# Designing a nanobody against bacterial acyl carrier protein

Target, bacterial acyl carrier protein: MDHEALTQLVAETFGIAPDRVRDELAYESIPEWDSLNHVNLMLALEQRTGRSIDEDTMVELTTVAAIREFVAR

Starting nanobody, numbered sequentially along the chain: QVQLQESGGGLVQPGGSLRLSCAASGSLSDYGMVGWYRQAPGKQREPVAISLSEDYLGYAEPVKGRFTISRDNAQNKVYLQMNSLKPEDTAVYYCWLKRRGGIDQSWGQGTQVTVSS

Computed backbone of the complex, before any changes:
Amino acid sequence: MDHEALTQLVAETFGIAPDRVRDELAYESIPEWDSLNHVNLMLALEQRTGRSIDEDTMVELTTVAAIREFVAR
Amino acid sequence: QVQLQESGGGLVQPGGSLRLSCAASGSLSDYGMVGWYRQAPGKQREPVAISLSEDYLGYAEPVKGRFTISRDNAQNKVYLQMNSLKPEDTAVYYCWLKRRGGIDQSWGQGTQVTVSS
């Protein structure tokens, strides 16, 4: 999953403009990134990558930077 | 394949309460995440409440403070307590599970909730 595809996935999941999707964006730093939308994003990420994300990892992927690093592995 | 069966739906007046129940044919301990989705006529199915763990619960904004998701692993059941019901809560409600260590999701057949005077 490349950089632009992740940006679009996050933007679509939260209903925000793609230019707001920056590496420092974090869980609960904006109203749109709440607990339900976090889970929605994690589930969408599993479907796009075909990779399982266990629950412990889901609660740790709390910034765009962390998610970007996770998908690069 | 796990089978899910919802119950507890029905017709209720605005301001009323319902408790939805979802019985699973297998052990709930195999499922890390549980949830409820709903679909109103002419709309897309949307998440209502999802439990990632005992300490991580997510609710859709329109239901916060009114709905409570819970699970009973010993009885293999998931619940949705719905209070202060409104006509806009009218929908088919679906039980949902996601297996630990996989991406597979399981869905129930749905139970109708109708909020009308």

All structures and binding effects here are computed predictions, and experiments might show otherwise.

## G102D+I103T

The predicted effect of G102D+I103T on binding is unfavorable. In the binder's CDR3, Asp102 keeps the backbone hydrogen bond to target Ser52, and Thr103 still rests against target Glu46 and Ser52. Binder Met33, however, loses target Leu43. An added negative charge and a less hydrophobic side chain may suit this acidic neighborhood poorly. The starting design remains the running best.

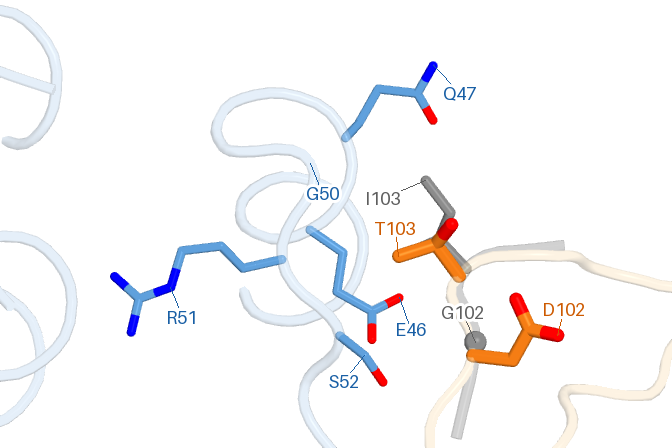
G102D+I103T near target Glu46 and Ser52, with old side chains gray, new ones orange and target residues blue. Here and below, any dashes link polar atoms that lie close in one sampled model; the discussion ignores those that don't recur across predictions.

## Y56F+G58L

Should the binder carry Y56F+G58L, its affinity is expected to fall. In CDR2, Tyr56 lies against target Ser35, Val39 and Val59, whereas Phe56, lacking the hydroxyl, finds no lasting partner. Leu58 covers target Ser35 and Leu36, which glycine only grazes, but binder Ile50 loses target Val39. The bulkier leucine may shift how the loop sits.

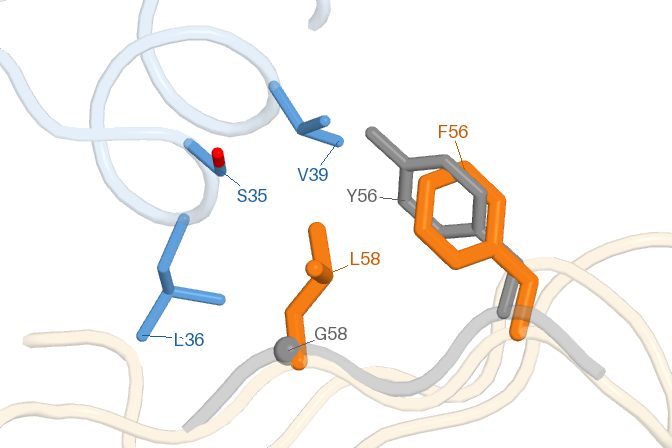
Y56F+G58L near target Ser35, Leu36 and Val39, with the old binder laid onto the new pose.

## G58A+K98R

The binder with G58A+K98R is predicted to outbind the running best. Ala58 reaches target Ser35 and Leu36 with just a methyl group. Arg98 gives up lysine's contact with target Leu43 but keeps the salt bridge to Glu46, adds one to Glu55 and hydrogen-bonds to the Ile53 backbone. Its broad guanidinium group can serve several partners, which may offset the lost bridge between binder Lys64 and target Asp34. Both replacements carry forward.

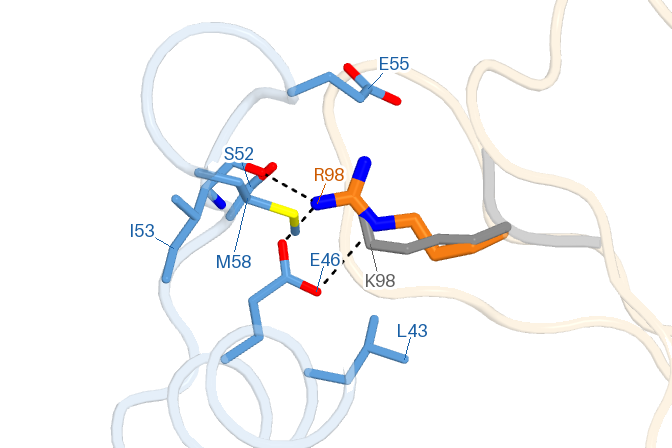
K98R with target Leu43, Glu46, Ile53 and Glu55.

## Y31M+G102T

The Y31M+G102T mutant is modelled as better able to bind the target. Neither tyrosine nor methionine at binder position 31 makes a stable contact, and Thr102 keeps glycine's backbone hydrogen bond to target Ser52. A new salt bridge joins binder Arg100 to target Glu55, perhaps because threonine restrains CDR3, though neither replacement can be credited alone. Both join the running best.

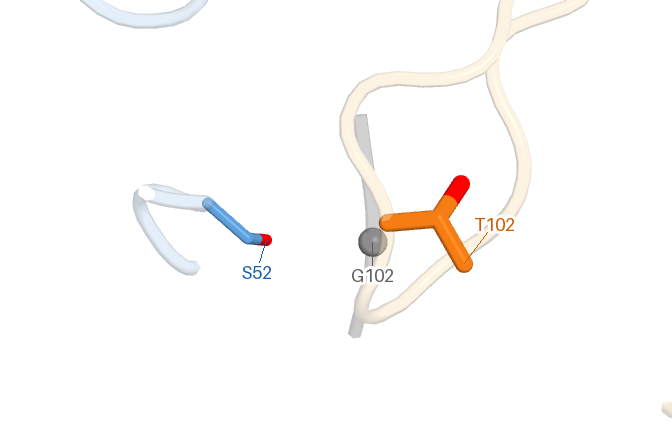
G102T beside target Ser52.

## G32Y+R98W

Modelling G32Y+R98W suggests much poorer binding. The mutant cannot be placed reliably on the target, so its contacts are unknown. Tryptophan cannot reproduce the salt bridges from binder Arg98 to target Glu46 and Glu55, and tyrosine may not fit where binder Gly32 skims Glu55.

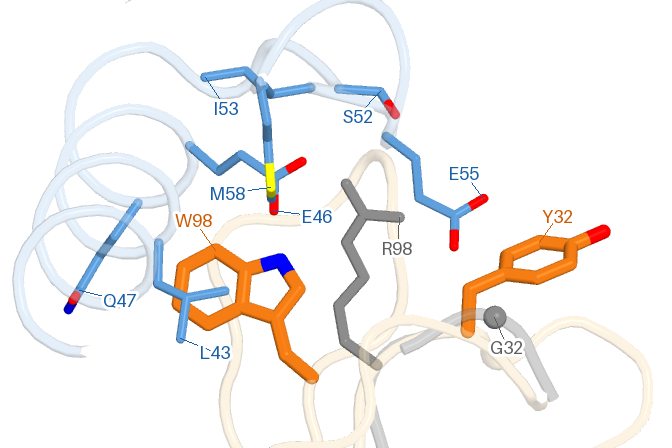
G32Y+R98W with target Glu46, Ile53 and Glu55.

## A58E+G101N

The computed effect of A58E+G101N on binding is strongly unfavorable. Binder Glu58 adds a hydrogen bond to target Ser35, while Asn101 loses glycine's faint touch on target Ser52. The framework gains contacts with target Asn40, but binder Met33 leaves target Leu43 and Glu55, and binder Leu52 leaves target Met58. The new contacts seem a poor trade for that packing.

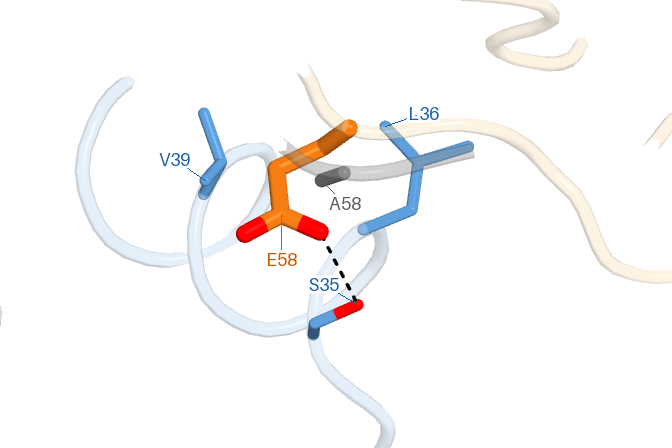
A58E with target Ser35, Leu36 and Val39.

## M33L+I103A

With M33L+I103A, affinity is predicted to fall sharply. Binder Leu33 keeps target Glu55 and Met58 but misses Leu43. Binder Ile103 lies against target Glu46, Gly50 and Ser52 and makes a backbone hydrogen bond to Gln47, whereas alanine retains only Glu46. Both shorter side chains probably leave target surface uncovered.

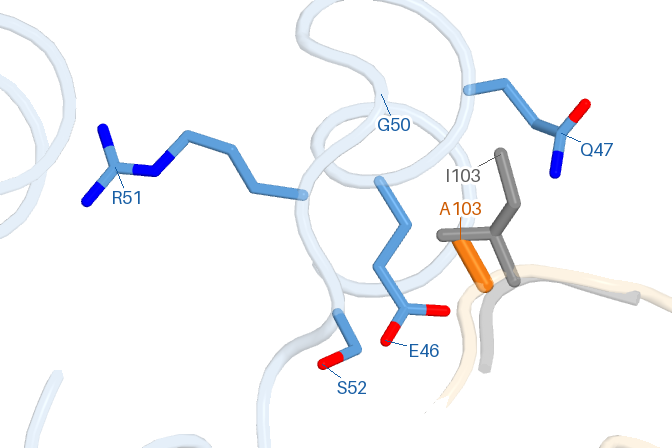
I103A with target Glu46, Gln47, Gly50 and Ser52.

## L52S+R100G

The binder with L52S+R100G is expected to underperform the running best by a wide margin. Binder Leu52 sits against target Glu55 and Met58, while the small, polar serine only brushes Glu55. Gly100 cannot form arginine's salt bridge to that glutamate, and binder Arg98 loses its own. Giving up packing and charge pairing together probably explains the drop.

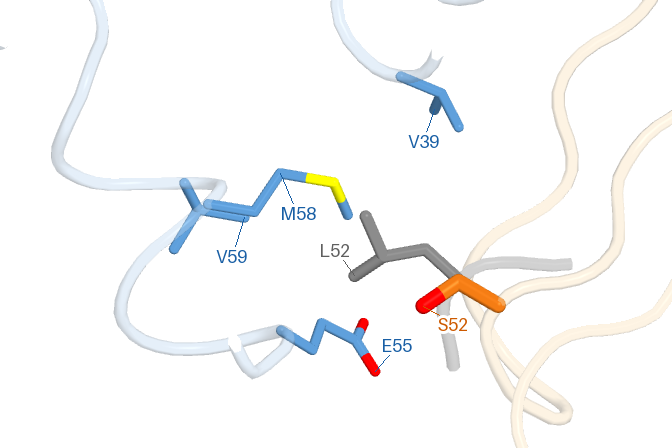
L52S with target Glu55 and Met58.

## I50L+G101L

I50L+G101L is predicted to leave the nanobody less able to bind. Binder Leu50 meets target Leu36 and Val39 as isoleucine does, and Leu101, like glycine, hardly reaches target Ser52. Binder Thr102 loses its backbone hydrogen bond to that serine, but the contacts otherwise explain little.

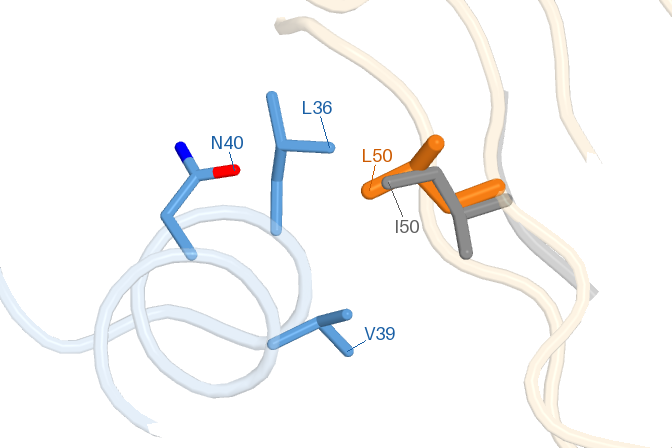
I50L with target Leu36, Val39 and Asn40.

## R100N+G101L

Modelling R100N+G101L suggests poorer binding. Neutral Asn100 loses the salt bridge to target Glu55, and Leu101 adds no real contact. Binder Arg98 also releases Glu55, and binder Met33 parts from target Leu43, so the disturbance appears to spread beyond the replaced residues.

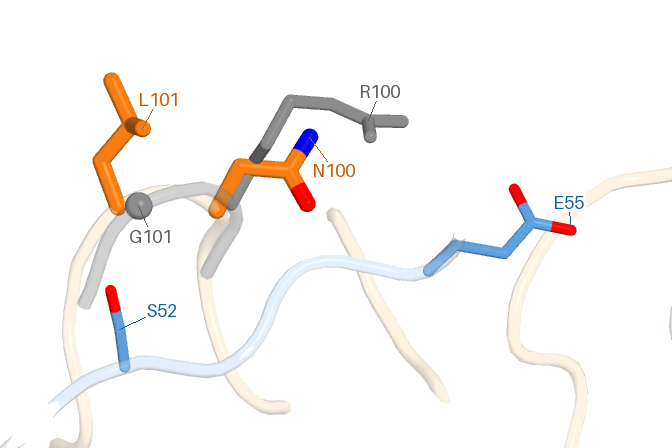
R100N+G101L with target Ser52 and Glu55.

## Y56I+G101H

The binding prediction for Y56I+G101H is unfavorable. Binder Ile56 keeps tyrosine's contact with target Val59, and His101 stays at the fringe of target Ser52. Binder Thr102 again loses its backbone hydrogen bond, but no clear cause emerges from such similar contacts.

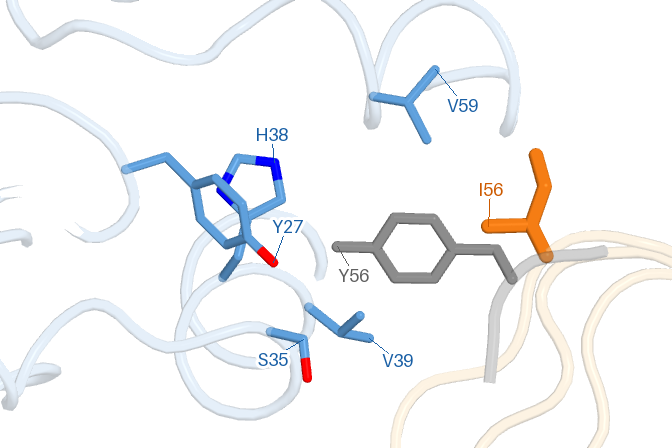
Y56I with target Ser35, Val39 and Val59.

## I50L+A58Q

Should the binder carry I50L+A58Q, its computed affinity drops steeply. Leu50 retains target Leu36 and Val39, while Gln58 gains a hydrogen bond to target Ser35 and loses alanine's contact with Leu36. Binder Met33 also loses target Leu43, and binder Leu52 and Arg98 lose target Glu55. A long side chain at binder position 58 may push the rest of the interface out of place.

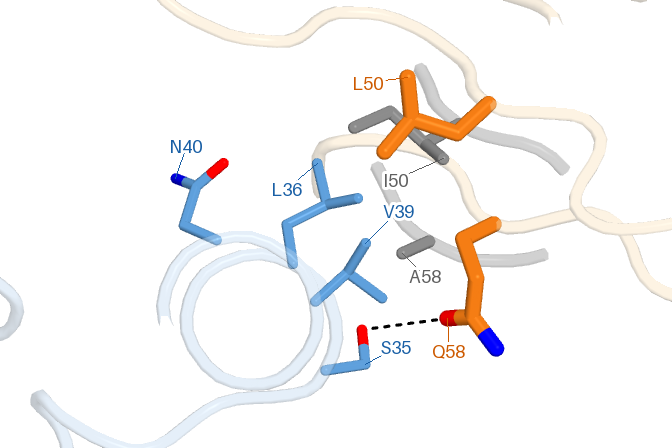
I50L+A58Q with target Ser35, Leu36 and Val39.

## I50M+R100Y

The binder with I50M+R100Y falls far short of the running best in predicted binding. Met50 reaches target Leu43 as well as Leu36 and Val39. Tyr100 leans on target Glu55 without pairing with its charge, and binder Met33 and Arg98 both lose that glutamate. The extra hydrophobic reach apparently does not compensate.

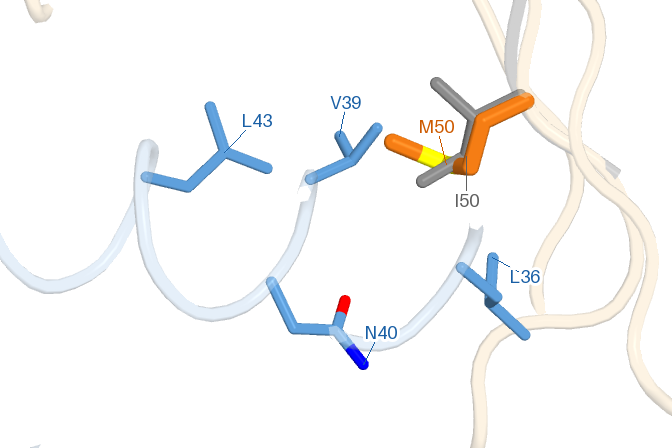
I50M with target Leu36, Val39 and Leu43.

## G32I+R98D

The G32I+R98D mutant is expected to be far less able to bind, and no trustworthy bound arrangement emerges. Asp98 puts a negative charge where arginine bridges target Glu46 and Glu55, so repulsion is plausible. Isoleucine may also crowd the space beside binder position 32.

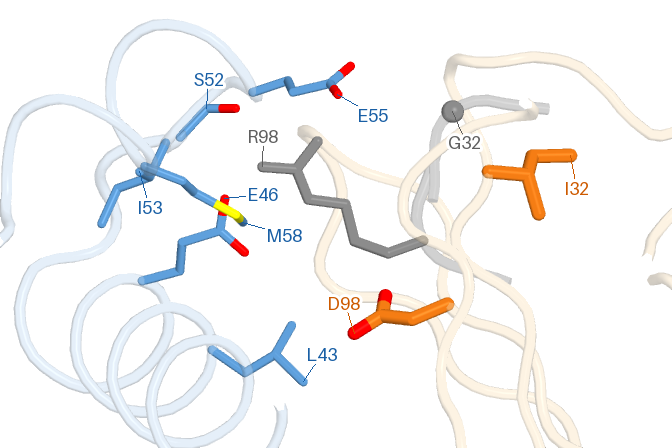
G32I+R98D with target Glu46, Ile53 and Glu55.

## M33G+A58L

Calculations on M33G+A58L point to weaker binding. Gly33 gives up methionine's contacts with target Leu43, Glu55 and Met58. Binder Leu58 adds target Val39 and the framework picks up target Asn40, but binder Tyr56 loses target Val59 and both salt bridges to Glu55 disappear. Added bulk in CDR2 seems no substitute for the missing CDR1 side chain.

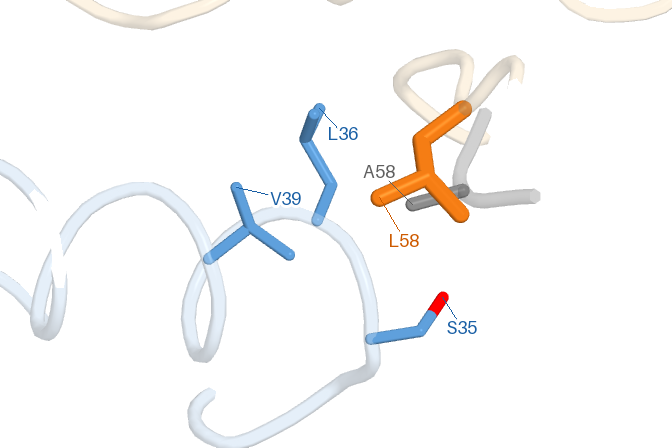
A58L with target Ser35, Leu36 and Val39.

## I50L+G101P

The modelled effect of I50L+G101P on binding is very unfavorable. Leu50 still meets target Leu36 and Val39, and Pro101 only grazes target Ser52. Elsewhere, binder Met33 loses target Leu43 and Glu55, and binder Leu52 swaps target Glu55 for Val39. Rigid proline may forbid a loop shape that glycine allows.

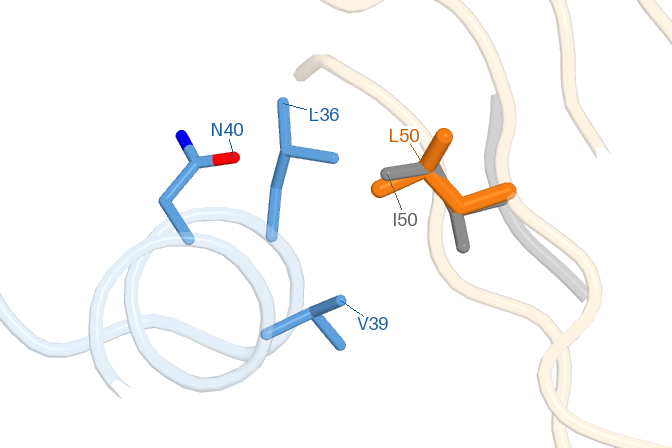
I50L beside target Leu36, Val39 and Asn40.

## M33F+Q105H

With M33F+Q105H, affinity is predicted to rise. Phe33 keeps target Leu43 and Met58 while leaving Glu55, and His105, like glutamine, only brushes target Leu43 and Gln47. Binder Ser53 now hydrogen-bonds to target Glu55, and binder Leu52 gains target Val39. The mutant improves despite losing both salt bridges to Glu55 and the hydrogen bond from binder Thr102. The aromatic ring may fill the hydrophobic patch better, although it is not tested alone. Both replacements carry forward.

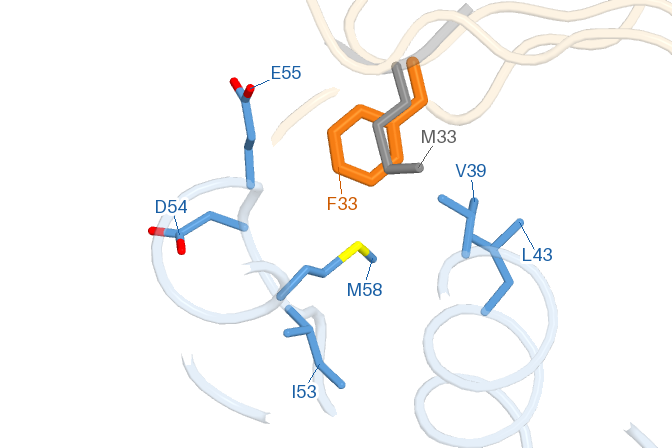
M33F with target Leu43, Glu55 and Met58.

## I50H+I103R

The binder with I50H+I103R is predicted to trail far behind the running best, and its placement is too uncertain to assign contacts. Histidine brings polarity where binder Ile50 meets target Leu36 and Val39. Arginine could in principle pair with target Glu46, but may lack the compact fit of binder Ile103.

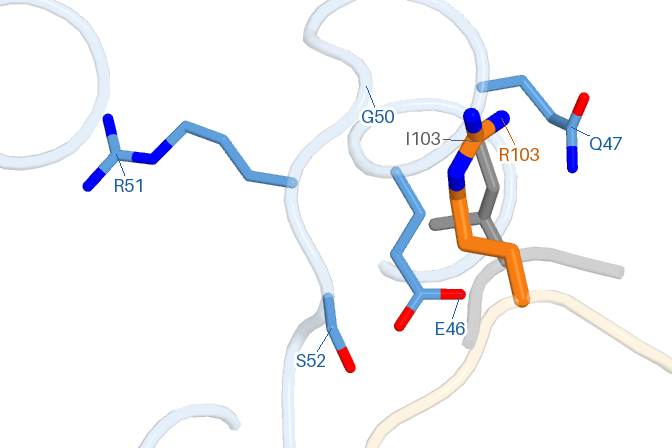
I103R with target Glu46, Gln47, Gly50 and Ser52.

## Y31M+M33F+G58A+K98R+G102T+Q105H

These replacements make up the best design overall, which has a confidently modelled interface and is predicted to bind far better than the start.

Final sequence: QVQLQESGGGLVQPGGSLRLSCAASGSLSDMGFVGWYRQAPGKQREPVAISLSEDYLAYAEPVKGRFTISRDNAQNKVYLQMNSLKPEDTAVYYCWLRRRGTIDHSWGQGTQVTVSS

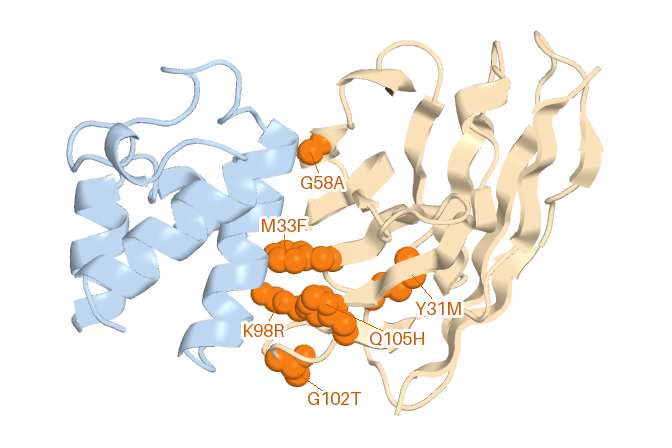
The final complex, with the target pale blue, the binder pale orange and side chains that differ from the start as orange spheres.

## What the predictions favor

The predictions favor hydrophobic cover for target Leu36, Val39, Leu43, Met58 and Val59, supplied by binder Phe33, Pro47, Ile50, Leu52, Tyr56 and Trp96. Every mutant that separates binder position 33 from target Leu43 fares worse. At binder position 58, alanine appears to be the best fit tried against target Ser35 and Leu36.

On the acidic part of the site, they favor binder Arg98, which pairs with target Glu46 and bonds to the Ile53 backbone, and binder Ile103, which lies along target Glu46, Gly50 and Ser52. Target Glu55 has a polar partner in every improved mutant, but a salt bridge is not required, since binder Ser53 serves in the final design.

Because replacements come in pairs, preferences at single positions are inferences. With that caution, the predictions argue against long side chains at binder position 58, shorter ones at 33, 52 or 103, loss of the positive charge at 98 or 100, and replacing Ile50, Gly32 or Gly101. An added hydrogen bond or contact seems to be worth little when it comes at the cost of the central hydrophobic packing.